Fitting a nanobody to an LTXXQ motif family protein

A largely helical surface that mixes oily side chains with charged ones poses a chemical problem: a binder must cover the nonpolar parts without stranding a charge away from water. The target here, an LTXXQ motif family protein from Noviherbaspirillum humi, offered such a site to a nanobody. All structures and binding effects below were predicted, not measured, and may be mistaken.

Target sequence: MHPVFRALHVSDMQREQIQNIGRNQAARLNDLYRTLASAKTALAALTRNGQFHDTQAKPHTDRLGAAMAEIALVRARSESEVIALLTPQQRQRLDQLRRQGTLDPATSIE

Starting nanobody: DVQLQASGGGSVQAGGSLRLSCVASQNILFFFSMGWYRQVPGSQRERVALINDFNTAYAGSVEGRFTISRDNAKNSIYLQMNNLKPEDSAVYYCRAYFLLYYWGQGTQVTVSS

Modelled complex:
Amino acid sequence: MHPVFRALHVSDMQREQIQNIGRNQAARLNDLYRTLASAKTALAALTRNGQFHDTQAKPHTDRLGAAMAEIALVRARSESEVIALLTPQQRQRLDQLRRQGTLDPATSIE
Amino acid sequence: DVQLQASGGGSVQAGGSLRLSCVASQNILFFFSMGWYRQVPGSQRERVALINDFNTAYAGSVEGRFTISRDNAKNSIYLQMNNLKPEDSAVYYCRAYFLLYYWGQGTQVTVSS
């Protein structure tokens, strides 16, 4: 944010809009993280007692999977909304900067 | 502007522990991922630990000794460093990712034998 928005010369209006996108998604992400943590805790409890059965786990794996899918959706939507606020020149500059340091944090080691 | 403020470095004897903190000036849920990197003079920065929505990952040299965590309410990530070795001496950097990478200023960790 600090370096990328300075490097792209985002306007004060664009900065405010991006901050609004971040705030609007924050409550949803917090709810999803609570669901994710709750499901993981429930699964760990089933494993710990040595009486694990798939039928007891299924409701928790369903909520875990649904929460993970929604987090991915919220992330994709937020990124798309931010990119949509950029001018063509800003998008070209972003592409340029990404090519210079293209690393996917989930799959890459710097 | 986003600021990443790392703290908690210092000097410690081998076998000791330190806890690094990185506080973001913006809601950390904005970032796709955050992590800790370290650098010794004359070398490139190396990834120490990464945290994203679903996973944590660690460099092999710190596995089992270091733990990354996130506190969304405090807009912070942490690195709990246990059983420190002289090889862990470095400047430690917090990094966040959204569209591009954001670096914090470093905090020095010095482990004496």

Numbering runs sequentially along each chain, without an antibody scheme. Each step altered the incumbent, the best design so far, and was compared with it. Replacements were always in the binder.

Step 1. Asparagine was put in place of Leu99 in the CDR3 loop, which had packed against the target's Glu79, Ile83 and Leu94 and hydrogen-bonded through the backbone to Arg98. The modelled interaction became much weaker, and no reliable pose emerged. A polar amide probably could not substitute for leucine on this mostly oily patch.

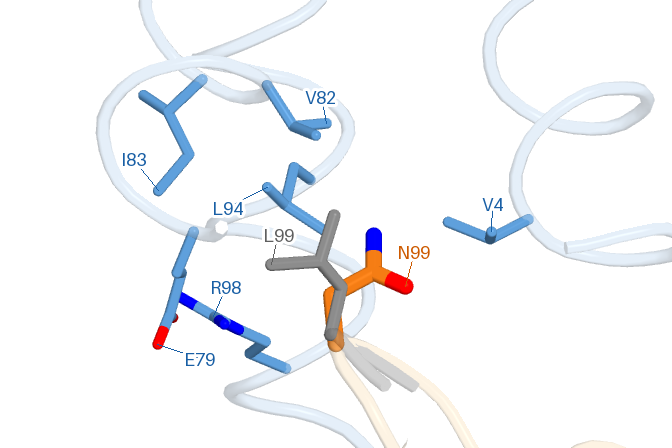
Asparagine in place of Leu99, overlaid on the incumbent's pose near target Glu79, Ile83 and Leu94, with the old side chain gray, the new one orange and target residues blue. Only one of the repeated predictions is pictured each time, with dashes for its possible hydrogen bonds; only those that persist from model to model count as bonds in the text.

Step 2. Isoleucine went in place of Tyr97, a CDR3 residue that only grazed target Arg98. The variant underperformed in silico. Isoleucine held no lasting target contact, but so small a loss hardly explained the result.

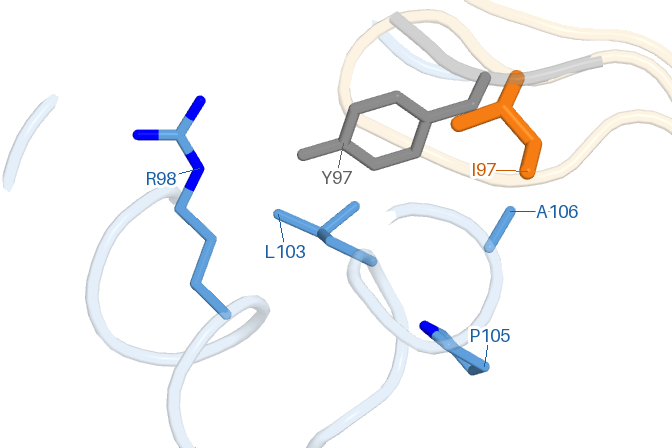
Isoleucine in place of Tyr97, near target Arg98 and Leu103.

Step 3. Three replacements came together: leucine in place of Phe30 in CDR1, serine in place of Tyr97 and tryptophan in place of Leu100. Phe30 had rested on target Ile18, Tyr97 had grazed Arg98, and Leu100 had packed against Val4, Leu94, Leu97 and Arg98. The predicted effect was strongly negative, leaving no dependable pose. Tryptophan may have crowded the leucine's niche, though no replacement could be blamed individually.

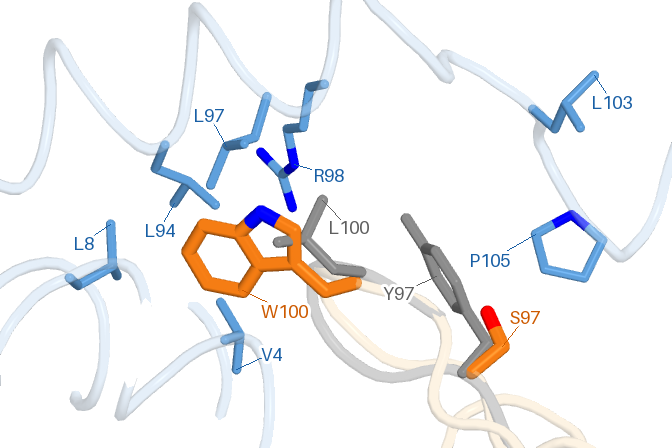
Tryptophan in place of Leu100 and serine in place of Tyr97, overlaid on the incumbent's pose near target Val4, Leu94 and Arg98.

Step 4. Arginines were put in place of Tyr97 and Leu100, with asparagine in place of Tyr102, which had lain against target Pro3 and Val4 beside Leu100's patch. In silico this design underperformed badly, and its placement was uncertain. Together the replacements brought polar groups to a nonpolar surface and positive charges toward target Arg98, both plausible liabilities.

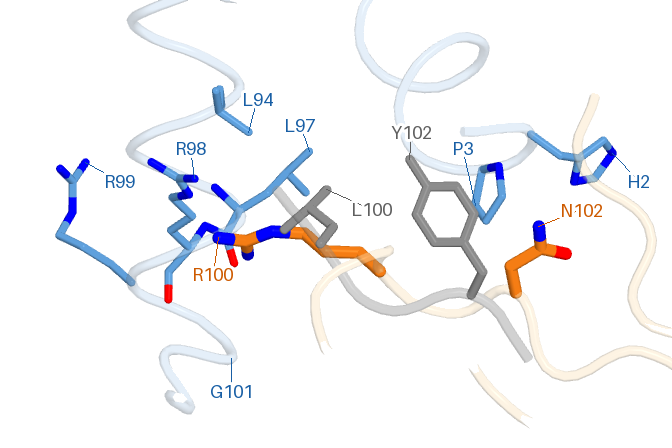
Arginine in place of Leu100 and asparagine in place of Tyr102, overlaid on the incumbent's pose near target Pro3, Leu97 and Arg98.

Step 5. Tryptophan went in place of Asp53 in CDR2. The aspartate had formed a salt bridge with target Arg75, hydrogen-bonded to Tyr33 and packed against Tyr33 and Ile71. The modelled interaction weakened sharply, with no trustworthy pose. A large neutral ring could not pair with arginine's charge and probably fitted poorly.

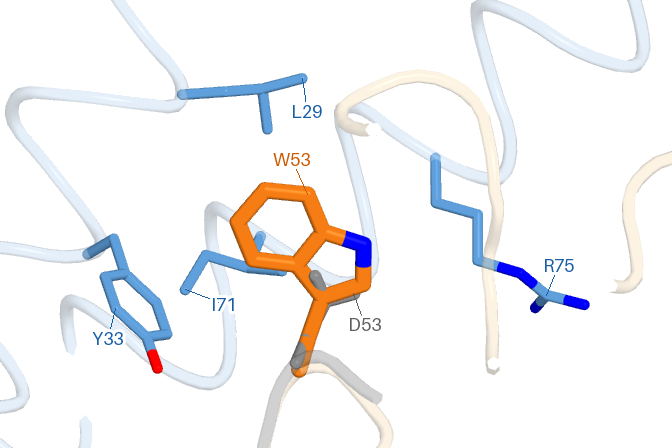
Tryptophan in place of Asp53, near target Tyr33, Ile71 and Arg75.

Step 6. This step combined tyrosine in place of Phe32, glutamate in place of Asp53 and asparagine in place of Arg95. Beyond Asp53's contacts, Phe32 had brushed target Arg75, while Arg95 had no regular partner on the target. A large negative effect was predicted, and the pose was unresolved. Glutamate kept the charge but may have been too long; the other replacements could equally have been responsible.

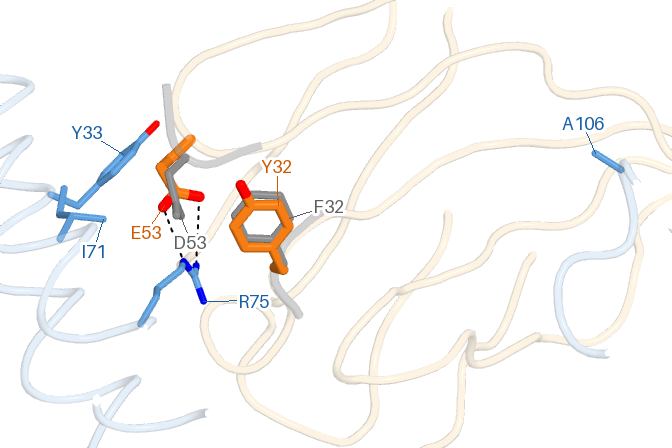
Glutamate in place of Asp53 and tyrosine in place of Phe32, near target Tyr33 and Arg75.

Step 7. Arginine was put in place of Tyr102, the CDR3 ring lying on target Pro3 and Val4. The modelled interaction got weaker. The binder shifted, and arginine retained only Pro3, suggesting that a flat ring covered this surface better than a flexible, charged chain.

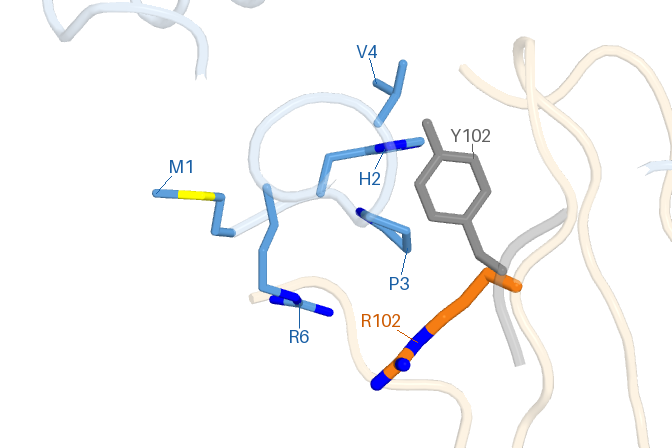
Arginine in place of Tyr102, near target Pro3 and Val4.

Step 8. Valine went in place of Leu50, a CDR2 residue without consistent target contact. The predicted effect was neutral, so the incumbent stayed. Valine just reached target Ile109, apparently too lightly to matter.

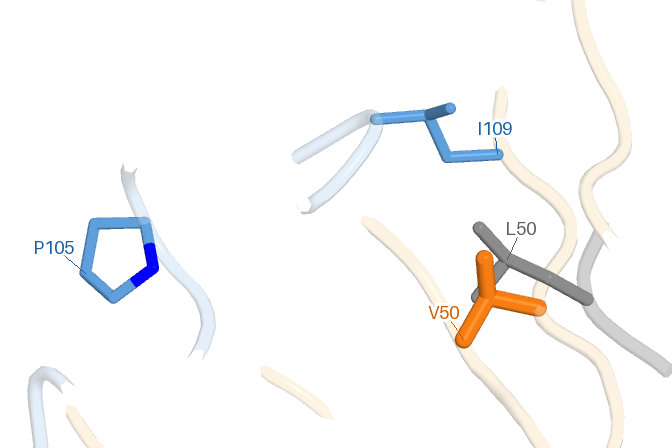
Valine in place of Leu50, near target Pro105 and Ile109.

Step 9. Arginine was put in place of Tyr101 in CDR3, which had skimmed the target's Gly101, Leu103 and Asp104. The variant performed about equally in silico and was not kept. Arginine merely brushed Gly101, forming no salt bridge with Asp104.

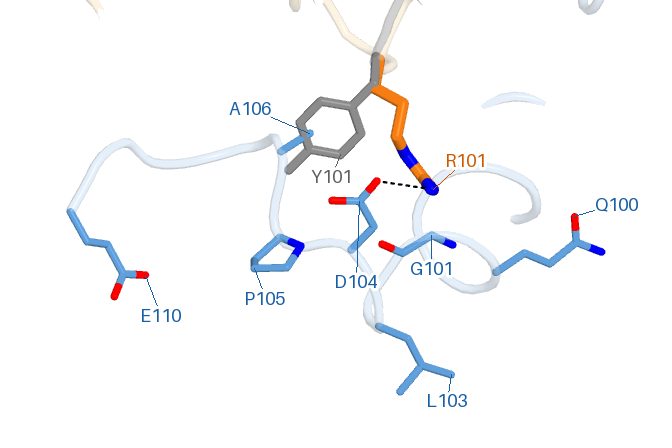
Arginine in place of Tyr101, near target Gly101, Leu103 and Asp104.

Step 10. Histidine went in place of the same lightly engaged Tyr101. The modelled interaction was essentially unchanged, and the incumbent remained. Histidine grazed target Thr102, Asp104, Ser108 and Glu110, while binder Tyr97 gained packing on Glu110. Contacts with this tail of the target seemed to count for little.

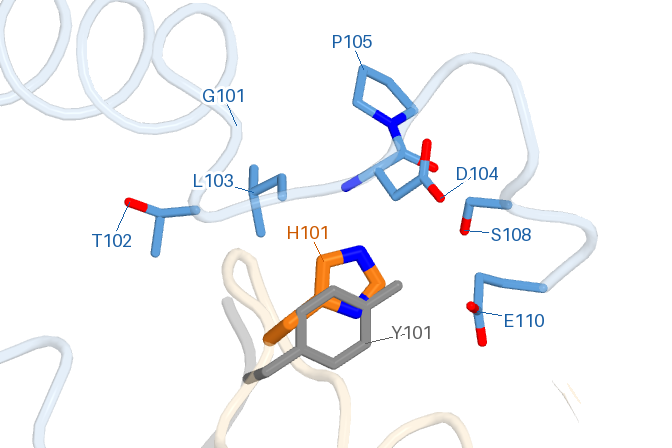
Histidine in place of Tyr101, near target Thr102, Asp104, Ser108 and Glu110.

Step 11. Leucine in place of Phe30 was combined with tyrosines in place of Ser33 and Phe98. The phenylalanines had packed on target Ile18 and Val82 respectively; the serine had no stable contact. This design outperformed in silico and became the incumbent. Leu30 packed on target Gly22 and made a backbone hydrogen bond to Gln25, Tyr98 met target His2, and the binder's new Tyr33 stayed unengaged. Binder Asn27, Leu29 and Asp53 also gained packing on target Ala26, Asn30 and Arg75 respectively. CDR1 may have settled more closely against the helix, but credit belonged to the trio.

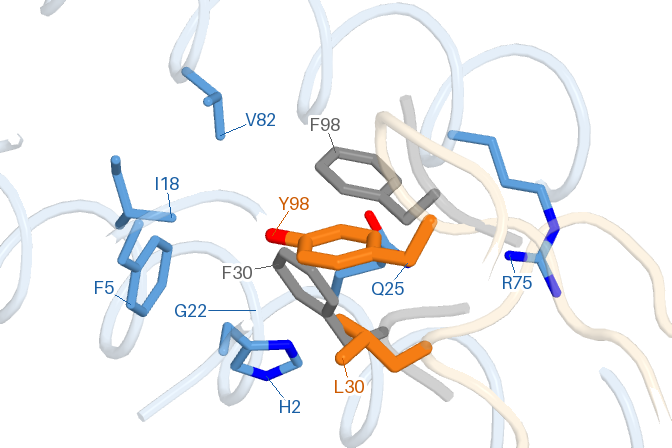
Leucine in place of Phe30 and tyrosine in place of Phe98, near target His2, Gly22, Gln25 and Val82.

Step 12. Lysine was put in place of Phe32 in CDR1, whose ring now packed against target Arg75. The predicted effect was positive, and the replacement was carried forward. Lysine touched target Arg75 and Glu79 only lightly. It may have suited these charged surroundings, although no salt bridge appeared to confirm that reading.

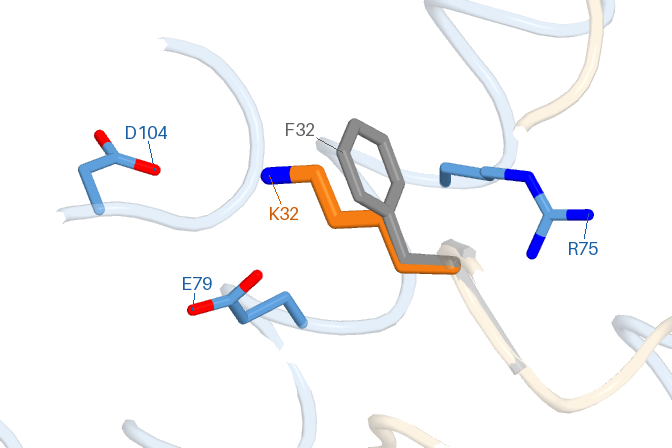
Lysine in place of Phe32, near target Arg75 and Glu79.

Step 13. Aspartate went in place of Tyr98, then in loose contact with target His2, Ile18, Gly22 and Val82. The modelled interaction weakened. Aspartate found no steady partner and, despite some new packing elsewhere, binder Tyr97 lost a hydrogen bond to target Arg98 and Leu99 lost target Val82. This mostly nonpolar space probably suited an aromatic ring better than a small acid.

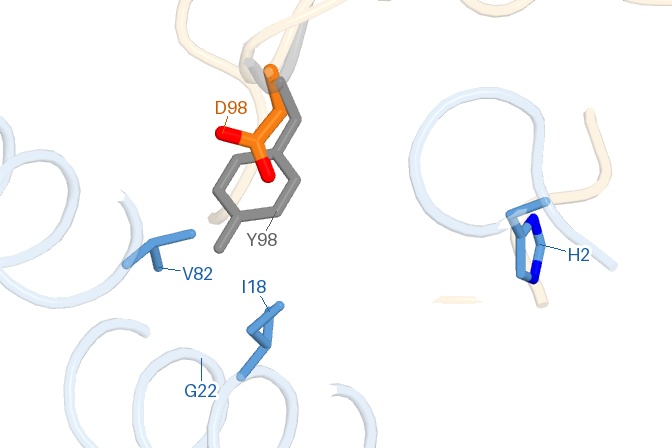
Aspartate in place of Tyr98, near target His2, Ile18, Gly22 and Val82.

Step 14. Glutamine was put in place of Phe31 in CDR1, whose contact was a backbone hydrogen bond to target Arg75. The modelled interaction got stronger, making this the incumbent. Glutamine scarcely reached Arg75, but the pose moved: binder Gln3 gained target His2 and Pro3, binder Leu29 gained Ala26, and binder Arg70 no longer sat close to the like-charged Arg75. The benefit was therefore probably indirect.

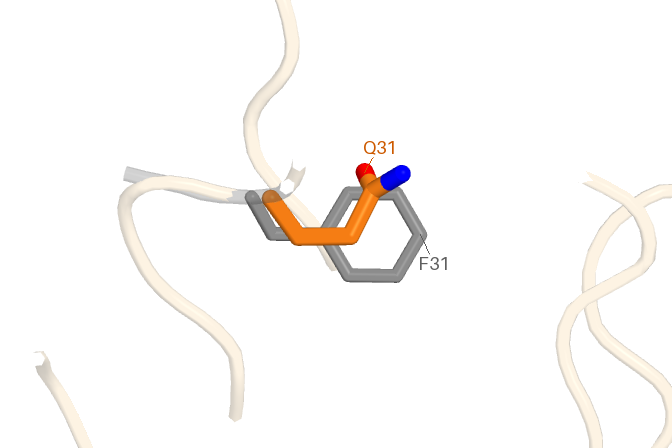
Glutamine in place of Phe31, with no target residue close enough to be drawn.

Step 15. Serine went in place of Leu30, which lay against target Gly22, Gln25 and Ala26. The variant underperformed by a wide margin in silico. Serine hydrogen-bonded to target Arg75, but the binder shifted, its Gln26 and Leu29 lost target His2 and Ala26 respectively, and its Arg70 returned near Arg75. One hydrogen bond apparently could not repay the lost nonpolar bulk.

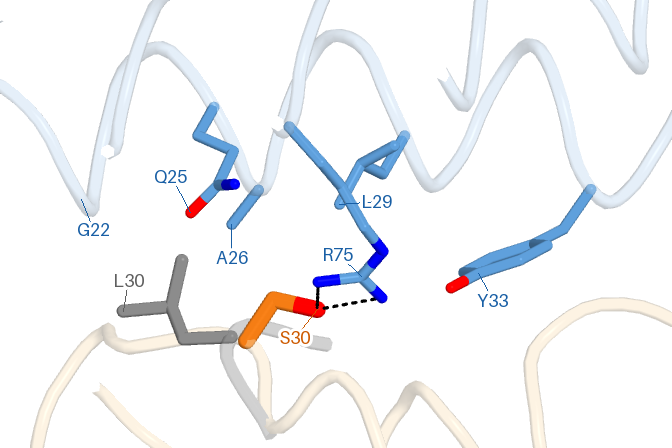
Serine in place of Leu30, near target Gly22, Gln25, Ala26 and Arg75.

Step 16. Tryptophan was put in place of Tyr101, which now grazed target Ile109. The predicted effect was negligible, and tyrosine stayed. Tryptophan packed on target Thr107, again suggesting that this tail offered little reward.

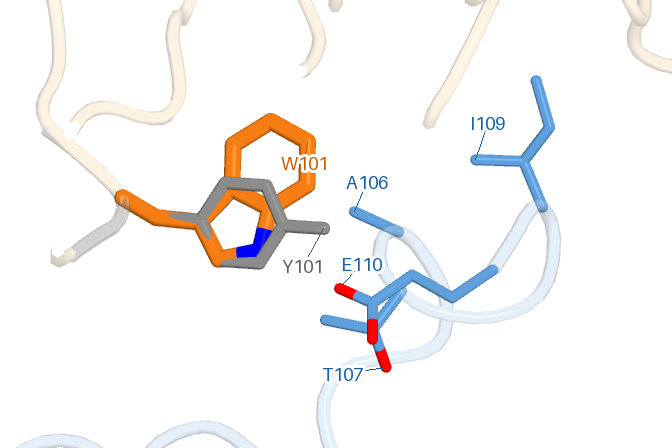
Tryptophan in place of Tyr101, near target Thr107 and Ile109.

The best design was the one from step 14, carrying Leu30, Gln31, Lys32, Tyr33 and Tyr98. It far outperformed the starting nanobody in silico, with a confidently modelled interface.

Final nanobody: DVQLQASGGGSVQAGGSLRLSCVASQNILLQKYMGWYRQVPGSQRERVALINDFNTAYAGSVEGRFTISRDNAKNSIYLQMNNLKPEDSAVYYCRAYYLLYYWGQGTQVTVSS

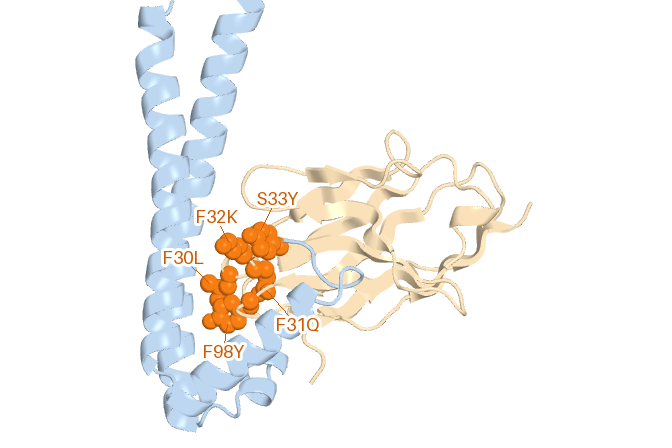
The final complex, with the target pale blue, the binder pale orange and side chains that differ from the start as orange spheres.

For this target, the predictions favored leucines at binder positions 99 and 100, covering the patch around target Val4, Val82, Leu94 and Leu97, although position 100 was never varied alone. They favored aromatic rings at 98 and 102 beside target His2, nonpolar bulk at 30 against target Gly22 and Ala26, and aspartate at 53 to pair with target Arg75 and Tyr33. Binder Leu29 and Phe54 supplied further packing but went untested.

Polar side chains did better than phenylalanine at binder positions 31 and 32, tyrosine did better than isoleucine at 97, and positions 50 and 101 tolerated what was tried. The changes to avoid, by these predictions, were small polar or charged residues in place of the nonpolar contacts, a bulky ring in place of Asp53, and perhaps any shift that pressed binder Arg70 toward target Arg75.